Side-chain swaps in a minibinder against a DUF2007 domain

A single arginine, the only one in the target's sequence, sits on a strand at this site, among acidic and hydrophobic residues. The target is a DUF2007 domain-containing protein from Bacteroidota, and the binder is a helical minibinder of 68 residues. Every structure and change in binding here is predicted, and none is measured.

Target: MTEIFITDIQTKAQADYVLKYLKAENSELKANYDLNETGLTFPCGHTIFRLEAETINSEKVLNLMKNWKINVEILEDKICKK

Starting binder: MSINRLLELARMVVAGLKKGRKKYRMLFEFVSDMYPVKKEKWRKAGYESKVKEAESLLEEARKLIESQ

The two are predicted to dock like this:
């Protein structure tokens, strides 16, 4: 199962912290991120997190990031107007 | 972001769009916005063939979106 989250994370340090925490919570989780390197602001510009595991509790991931004051969404069918 | 990562994402986009999965339009926007930021760095690093592959995938994705 693969889930992609879009976030307003802007720094490697914050992204690394989130990634390490997620992997610590679920040792079977394969995860990576790709930082927003555009000049666009969220939600048009976003840092993505890709999570792969047999099961993913997407609601838990969303709540965790929101607790850290991160704007986050699951990748959905929408078009960002620029 | 590495060129190999971008290629992986672009392949996901094309595959998802071929299956009619509209959520991959947003992933396409991410990849297509990042590509021009990184393209010249990758060309200078000697990844020309991978850059051409990325352009081909993005063009295929664009055509798939336009046909939907």
């Amino acid at each position: 199962m693969t889930e992609i989250f879009i976030t307003d994370i802007q720094t490697k340090a914050q992204a690394d912290y989130v990634l390490k925490y997620l992997k610590a919570e679920n040792s079977e989780l394969k995860a990576n991120y790709d930082l927003n390197e555009t000049g666009l602001t969220f939600p048009c510009g976003h840092t993505i997190f890709r999570l792969e595991a047999e099961t993913i509790n997407s609601e838990k991931v969303l709540n965790l990031m929101k607790n850290w004051k991160i704007n986050v969404e699951i990748l959905e069918d929408k078009i960002c107007k620029k | 972001m590495s060129i190999n990562r971008l290629l992986e994402l672009a392949r996901m986009v094309v595959a998802g769009l071929k299956k009619g999965r509209k959520k991959y339009r947003m992933l396409f926007e991410f990849v297509s916005d990042m590509y021009p930021v990184k393209k010249e760095k990758w060309r200078k690093a000697g990844y020309e063939s991978k850059v051409k592959e990325a352009e081909s995938l993005l063009e295929e994705a664009r055509k798939l979106i336009e046909s939907q």

Each step changes the binder and is compared with the current lead, initially the starting design, which the prediction cannot place reliably on the target.

Step 1 puts tryptophan in place of Glu8 in the first helix and arginine in place of Val37 in the second, and ranks worse. Neither version docks convincingly, so contacts cannot explain the loss.

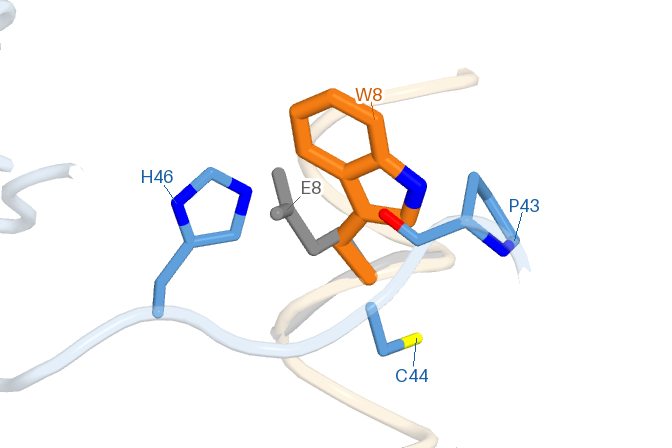
Tryptophan in place of Glu8 near the target's Pro43, Cys44 and His46, with the old binder laid onto the new pose (old side chain gray, new one orange, target residues blue). Only one of the repeated predictions is pictured each time, with dashes for its possible hydrogen bonds; a bond that most other predictions lack is treated as absent in the text.

With arginine in place of Lys22 in the second helix, step 2 leaves predicted binding about level. The positive charge is preserved, and the pose remains uncertain.

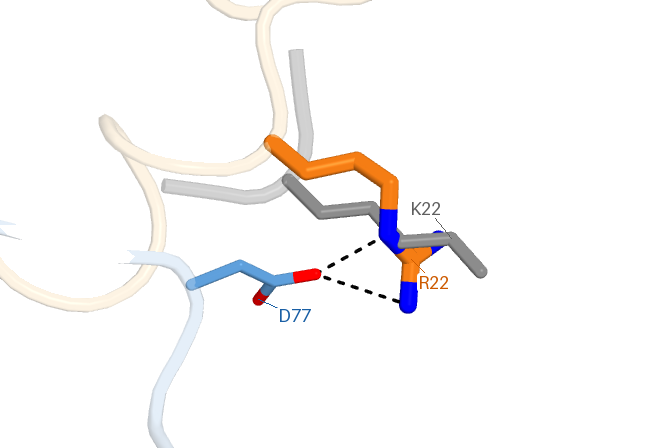
Arginine in place of Lys22, with the target's Asp77.

Step 3, phenylalanine in place of Asp33 in the same helix, is a predicted loss. A small acid becomes a large aromatic, but there is no dependable interface to show why that hurts.

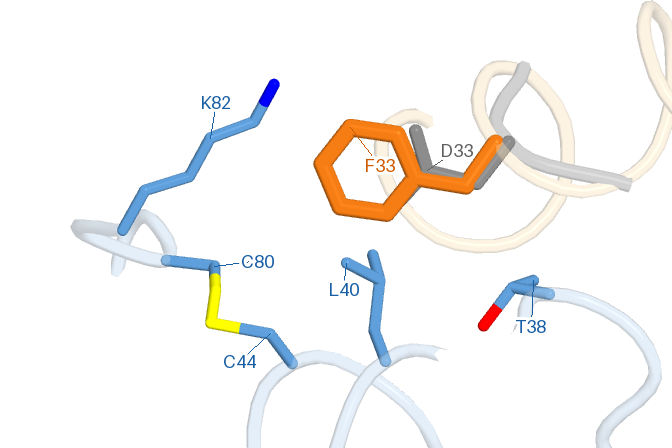
Phenylalanine in place of Asp33, with the target's Thr38, Leu40, Cys44, Cys80 and Lys82.

Glutamine in place of Met26, also in the second helix, is predicted to be tolerated in step 4. This polar side chain of similar length leaves the binder's placement unresolved, and it is not kept.

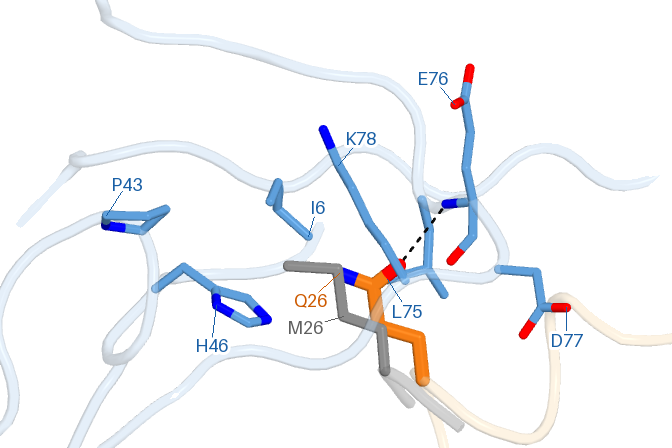
Glutamine in place of Met26, with the target's Ile6, His46 and Leu75 to Lys78.

Step 5 combines arginine in place of Lys23 with lysine in place of Val37, both in the second helix, and predicted binding is weaker. With no trustworthy pose, neither swap can be singled out.

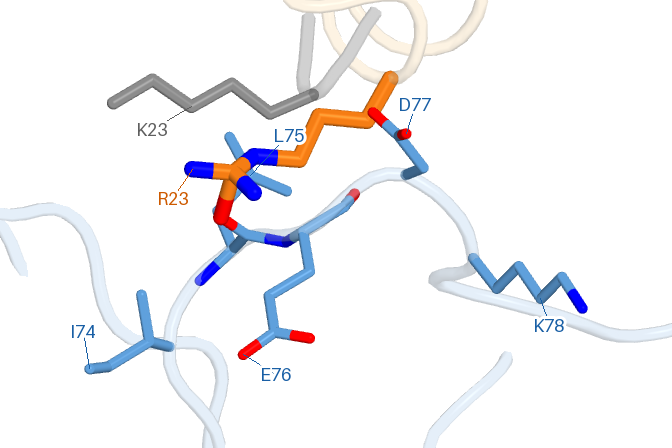
Arginine in place of Lys23, with the target's Ile74 to Lys78.

Step 6 puts glutamine in place of Glu29 in the second helix, for a predicted gain. The binder now docks credibly, with Gln29 resting against the target's Cys80 and hydrogen bonding to its backbone. An amide can donate a hydrogen bond where a carboxylate cannot, which may be the advantage. This becomes the current lead.

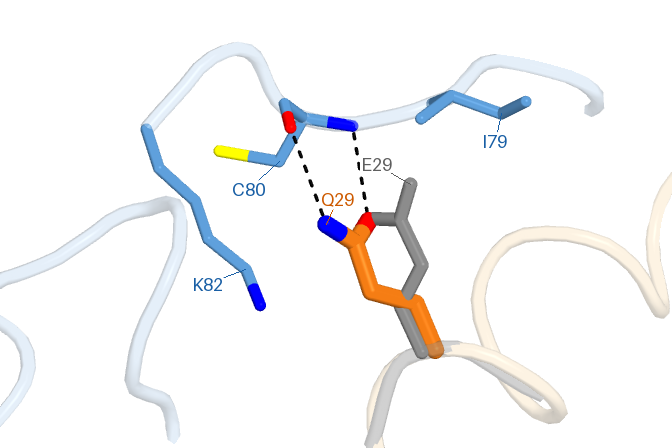
Glutamine in place of Glu29, with the target's Ile79, Cys80 and Lys82.

Glutamate in place of Met26, in step 7, ranks far worse. Methionine lies against the target's Ile6, His46, Leu75 and Lys78, while the variant has no reliable pose. A negative charge is probably costly in this partly hydrophobic spot, close to the target's Glu76 and Asp77.

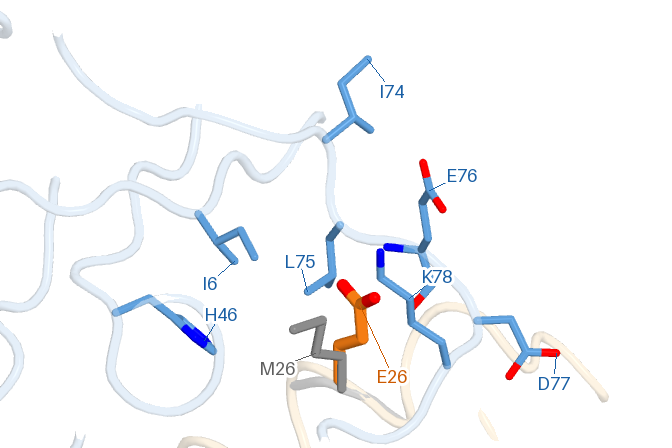
Glutamate in place of Met26, laid onto the earlier design's pose, with the target's Ile6, His46 and Ile74 to Lys78.

Step 8 brings histidine in place of Arg5, in the first helix, and arginine in place of Lys22, and is predicted to be advantageous. Arg5 hydrogen bonds to the target's Asn32 and pairs with Asp34, but sits near the like charge of Arg50. His5 touches Asn32 and hydrogen bonds to Asp34 without that repulsion. Arg22 adds a salt bridge to the target's Asp77, which lysine only touches. Either swap could be responsible, and both are carried forward.

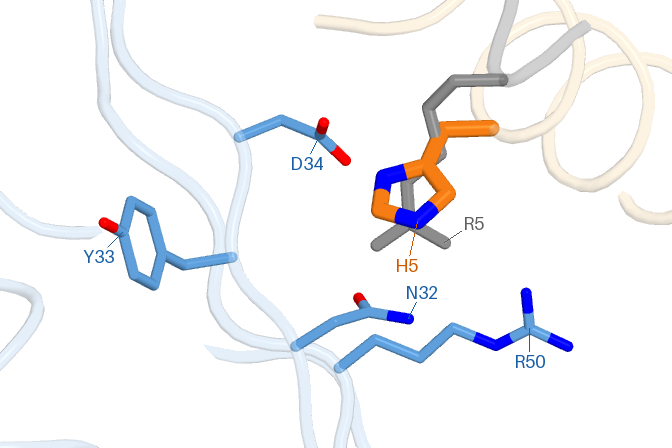
Histidine in place of Arg5, with the target's Asn32, Tyr33, Asp34 and Arg50.

In step 9, glutamine in place of Met1 and leucine in place of Val37 give a large predicted loss. Met1, in the binder's opening loop, leans on the target's Asp34 and hydrogen bonds through its backbone to Glu37, which the binder's Val37 also touches. The variant cannot be placed with confidence, and the two effects cannot be separated.

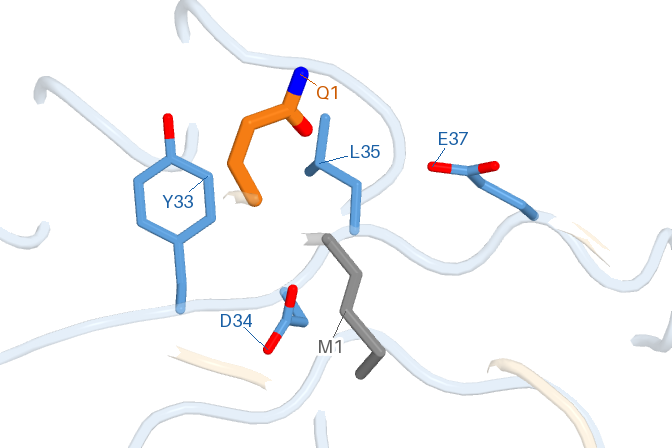
Glutamine in place of Met1, with the target's Tyr33, Asp34, Leu35 and Glu37.

Predicted binding is stronger in step 10, with asparagine in place of Lys38 in the second helix. A salt bridge to the target's Glu37 gives way to a hydrogen bond with the same residue. The contacts alone do not explain the gain, though a short amide may be cheaper to hold still than a flexible lysine. Asn38 joins the current lead.

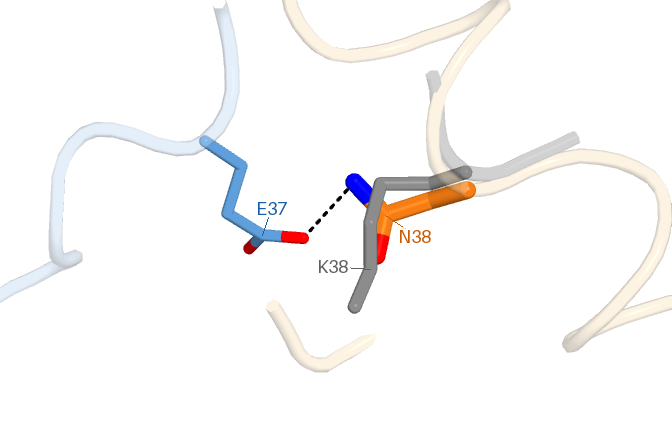
Asparagine in place of Lys38, with the target's Glu37.

Step 11, arginine in place of both His5 and Lys23, ranks worse. Arg23 gains a salt bridge to the target's Glu3. Arg5 regains its bonds to the target's Asn32 and Asp34, but again sits close to Arg50, which the binder's Leu9 no longer touches. That repulsion is a plausible cause, although this pair cannot establish it.

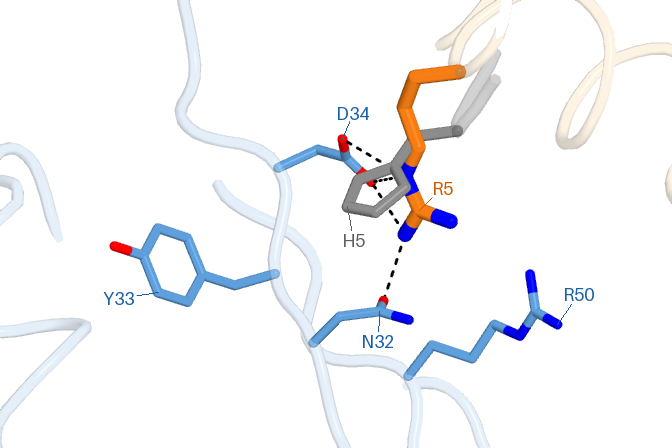
Arginine in place of His5, with the target's Asn32, Tyr33, Asp34 and Arg50.

Step 12 pairs aspartate in place of Glu8 with arginine in place of Val37, and is predicted to be very damaging. In the current lead, Glu8 forms a salt bridge with the target's Arg50, and Val37 just grazes the target's Glu37. The variant has no convincing pose. Aspartate may be too short to reach, or arginine too bulky to fit.

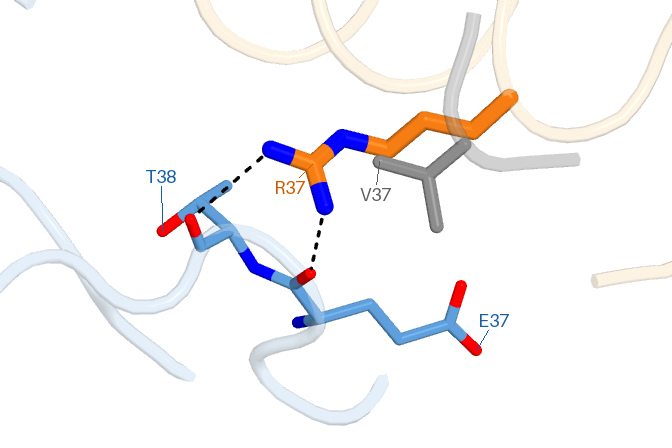
Arginine in place of Val37, with the target's Glu37 and Thr38.

In step 13, arginine in place of Lys23 on its own ranks about the same. Lysine rests on the target's Glu76, whereas arginine touches Asp77 and pairs with Glu3, to no net benefit. Lys23 stays, and the result points to Arg5 as the likelier problem in step 11.

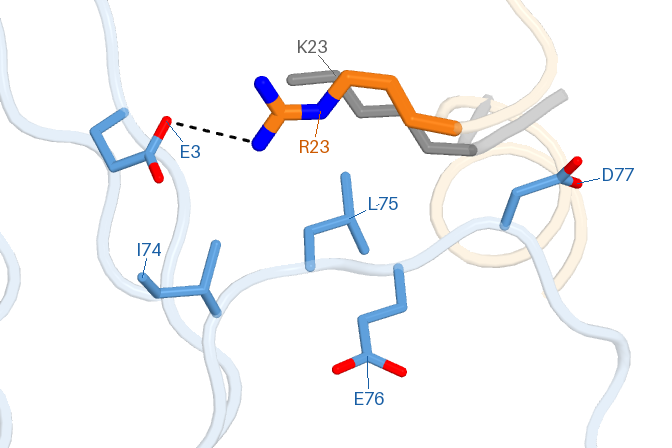
Arginine in place of Lys23, with the target's Glu3 and Ile74 to Asp77.

Predicted binding is much weaker in step 14, with glutamate in place of Lys23. The contact with the target's Glu76 gives way to an uncertain pose. Since either basic residue serves here, the likely cause is repulsion from the target's Glu3, Glu76 and Asp77.

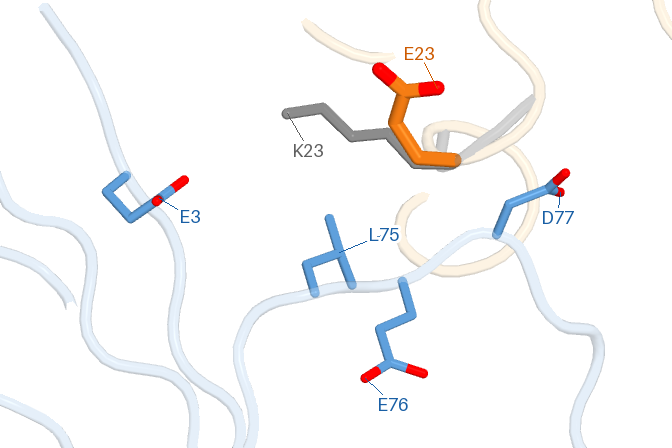
Glutamate in place of Lys23, laid onto the earlier design's pose, with the target's Glu3, Leu75, Glu76 and Asp77.

Step 15 returns to glutamine in place of Met26, for a large predicted gain. Glutamine gives up methionine's contact with the target's Ile6, keeps Leu75 and Lys78, and hydrogen bonds to the backbone of Glu76. Elsewhere, the binder's Arg25 pairs with the target's Asp77, while its Phe30 and Met34 reach the target's Asp34 and Asn36, respectively. The spot seems to welcome polarity without negative charge. The same swap made no difference in step 4, perhaps because it needs an already settled interface. This is now the current lead.

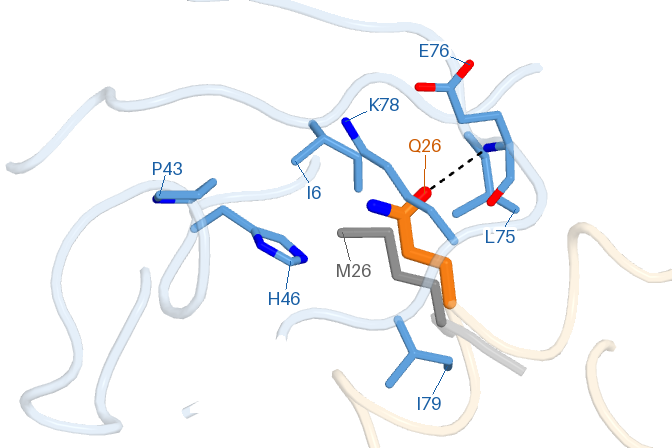
Glutamine in place of Met26, with the target's Ile6, His46, Leu75, Glu76 and Lys78.

Tyrosine in place of Gln29 ranks far worse in step 16. Glutamine's contacts with the target's Ile79 and Cys80, including the backbone hydrogen bond, go, and the ring lies against Asp77 and Lys78. The whole binder shifts. Despite new contacts from its Arg22 and Lys23, its His5, Glu8 and Leu9 lose their hold on the target's Asn32, Arg50 and Ile48. The ring probably cannot fit where the amide does.

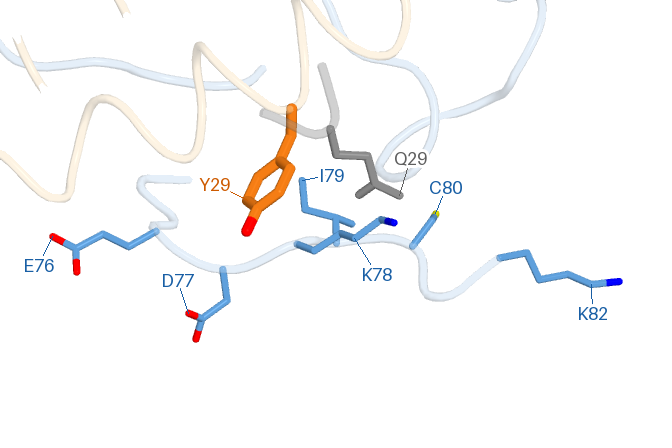
Tyrosine in place of Gln29, with the target's Glu76 to Cys80 and Lys82.

Step 17, glutamate in place of Asp33, gives a large predicted loss. Aspartate forms a salt bridge with the target's Lys82, but glutamate only brushes Thr38, Leu40 and Cys44. The bridge from the binder's Arg25 to the target's Asp77 also goes. The charge is unchanged, so length appears to matter, which also fits the loss with phenylalanine.

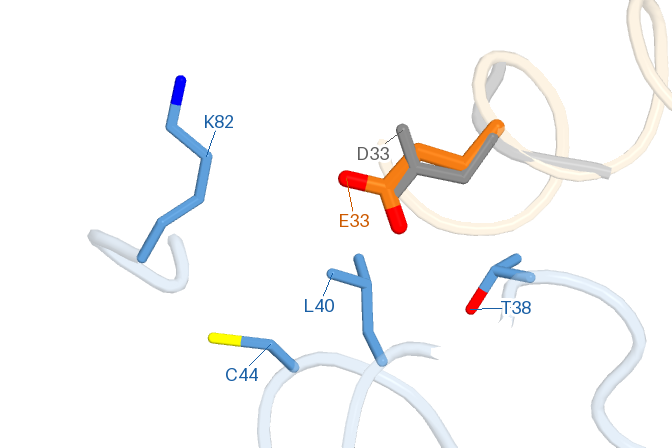
Glutamate in place of Asp33, with the target's Thr38, Leu40, Cys44 and Lys82.

Lysine in place of Met1, in step 18, is predicted to be very damaging. Methionine's contacts with the target's Asp34 and Glu37 are replaced by an unreliable pose, although a positive charge might seem suited to those acids. Methionine's nonpolar packing may be what counts, consistent with step 9.

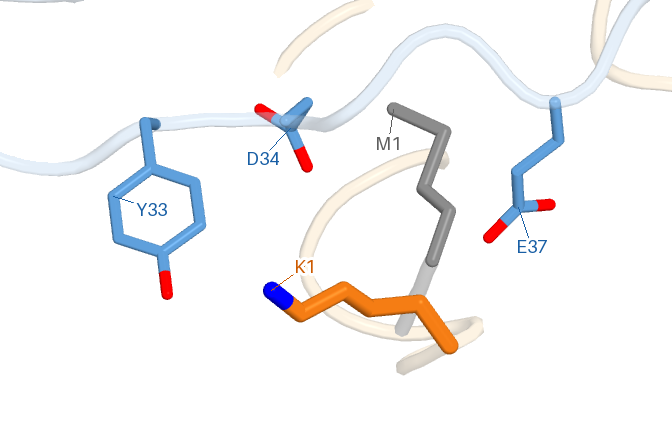
Lysine in place of Met1, with the target's Tyr33, Asp34 and Glu37.

With leucine in place of Arg25 in the second helix, step 19 ranks far worse. Leucine still touches the target's Ile79 but cannot form arginine's salt bridge with Asp77, and the binder's Gln26 loses contact with the target's Lys78. Hydrophobic contact alone seems insufficient here.

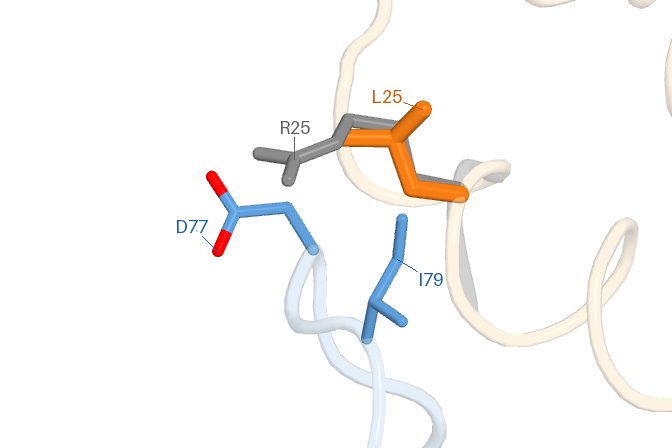
Leucine in place of Arg25, with the target's Asp77 and Ile79.

The best design is the one from step 15, carrying His5, Arg22, Gln26, Gln29 and Asn38. It has a confident predicted interface and ranks far better than the start.

Final binder: MSINHLLELARMVVAGLKKGRRKYRQLFQFVSDMYPVNKEKWRKAGYESKVKEAESLLEEARKLIESQ

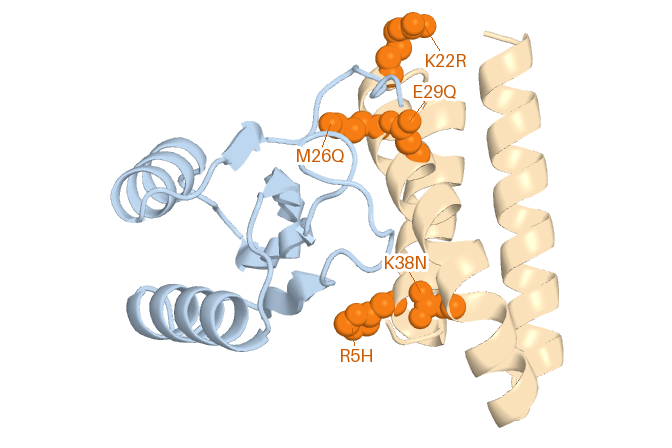
The whole final complex, with the target pale blue, the binder pale orange and side chains that differ from the start as orange spheres.

Along the target's loop from Leu75 to Lys82, the predictions favor neutral amides at binder positions 26 and 29, bonding to the backbone of Glu76 and Cys80. They also favor basic residues at 22, 23 and 25, facing the target's Glu76 and Asp77, and a short acid at 33 for its Lys82. Across the strands and the loop around the target's Glu37, the preferred design uses Met1, His5 and Asn38, with Glu8 paired to the target's Arg50. The binder's Leu9, Leu27 and Phe30 supply hydrophobic contact with the target's Ile4, Ile48 and Leu75, though none was varied.

The predictions argue against acids at binder positions 23, 26 and 29, tyrosine at 29, leucine at 25, larger residues at 33, lysine at 1 and probably arginine at 5. Every variant that replaces the binder's Glu8 or Val37 also ranks worse, but always with a second swap, so their individual importance remains uncertain.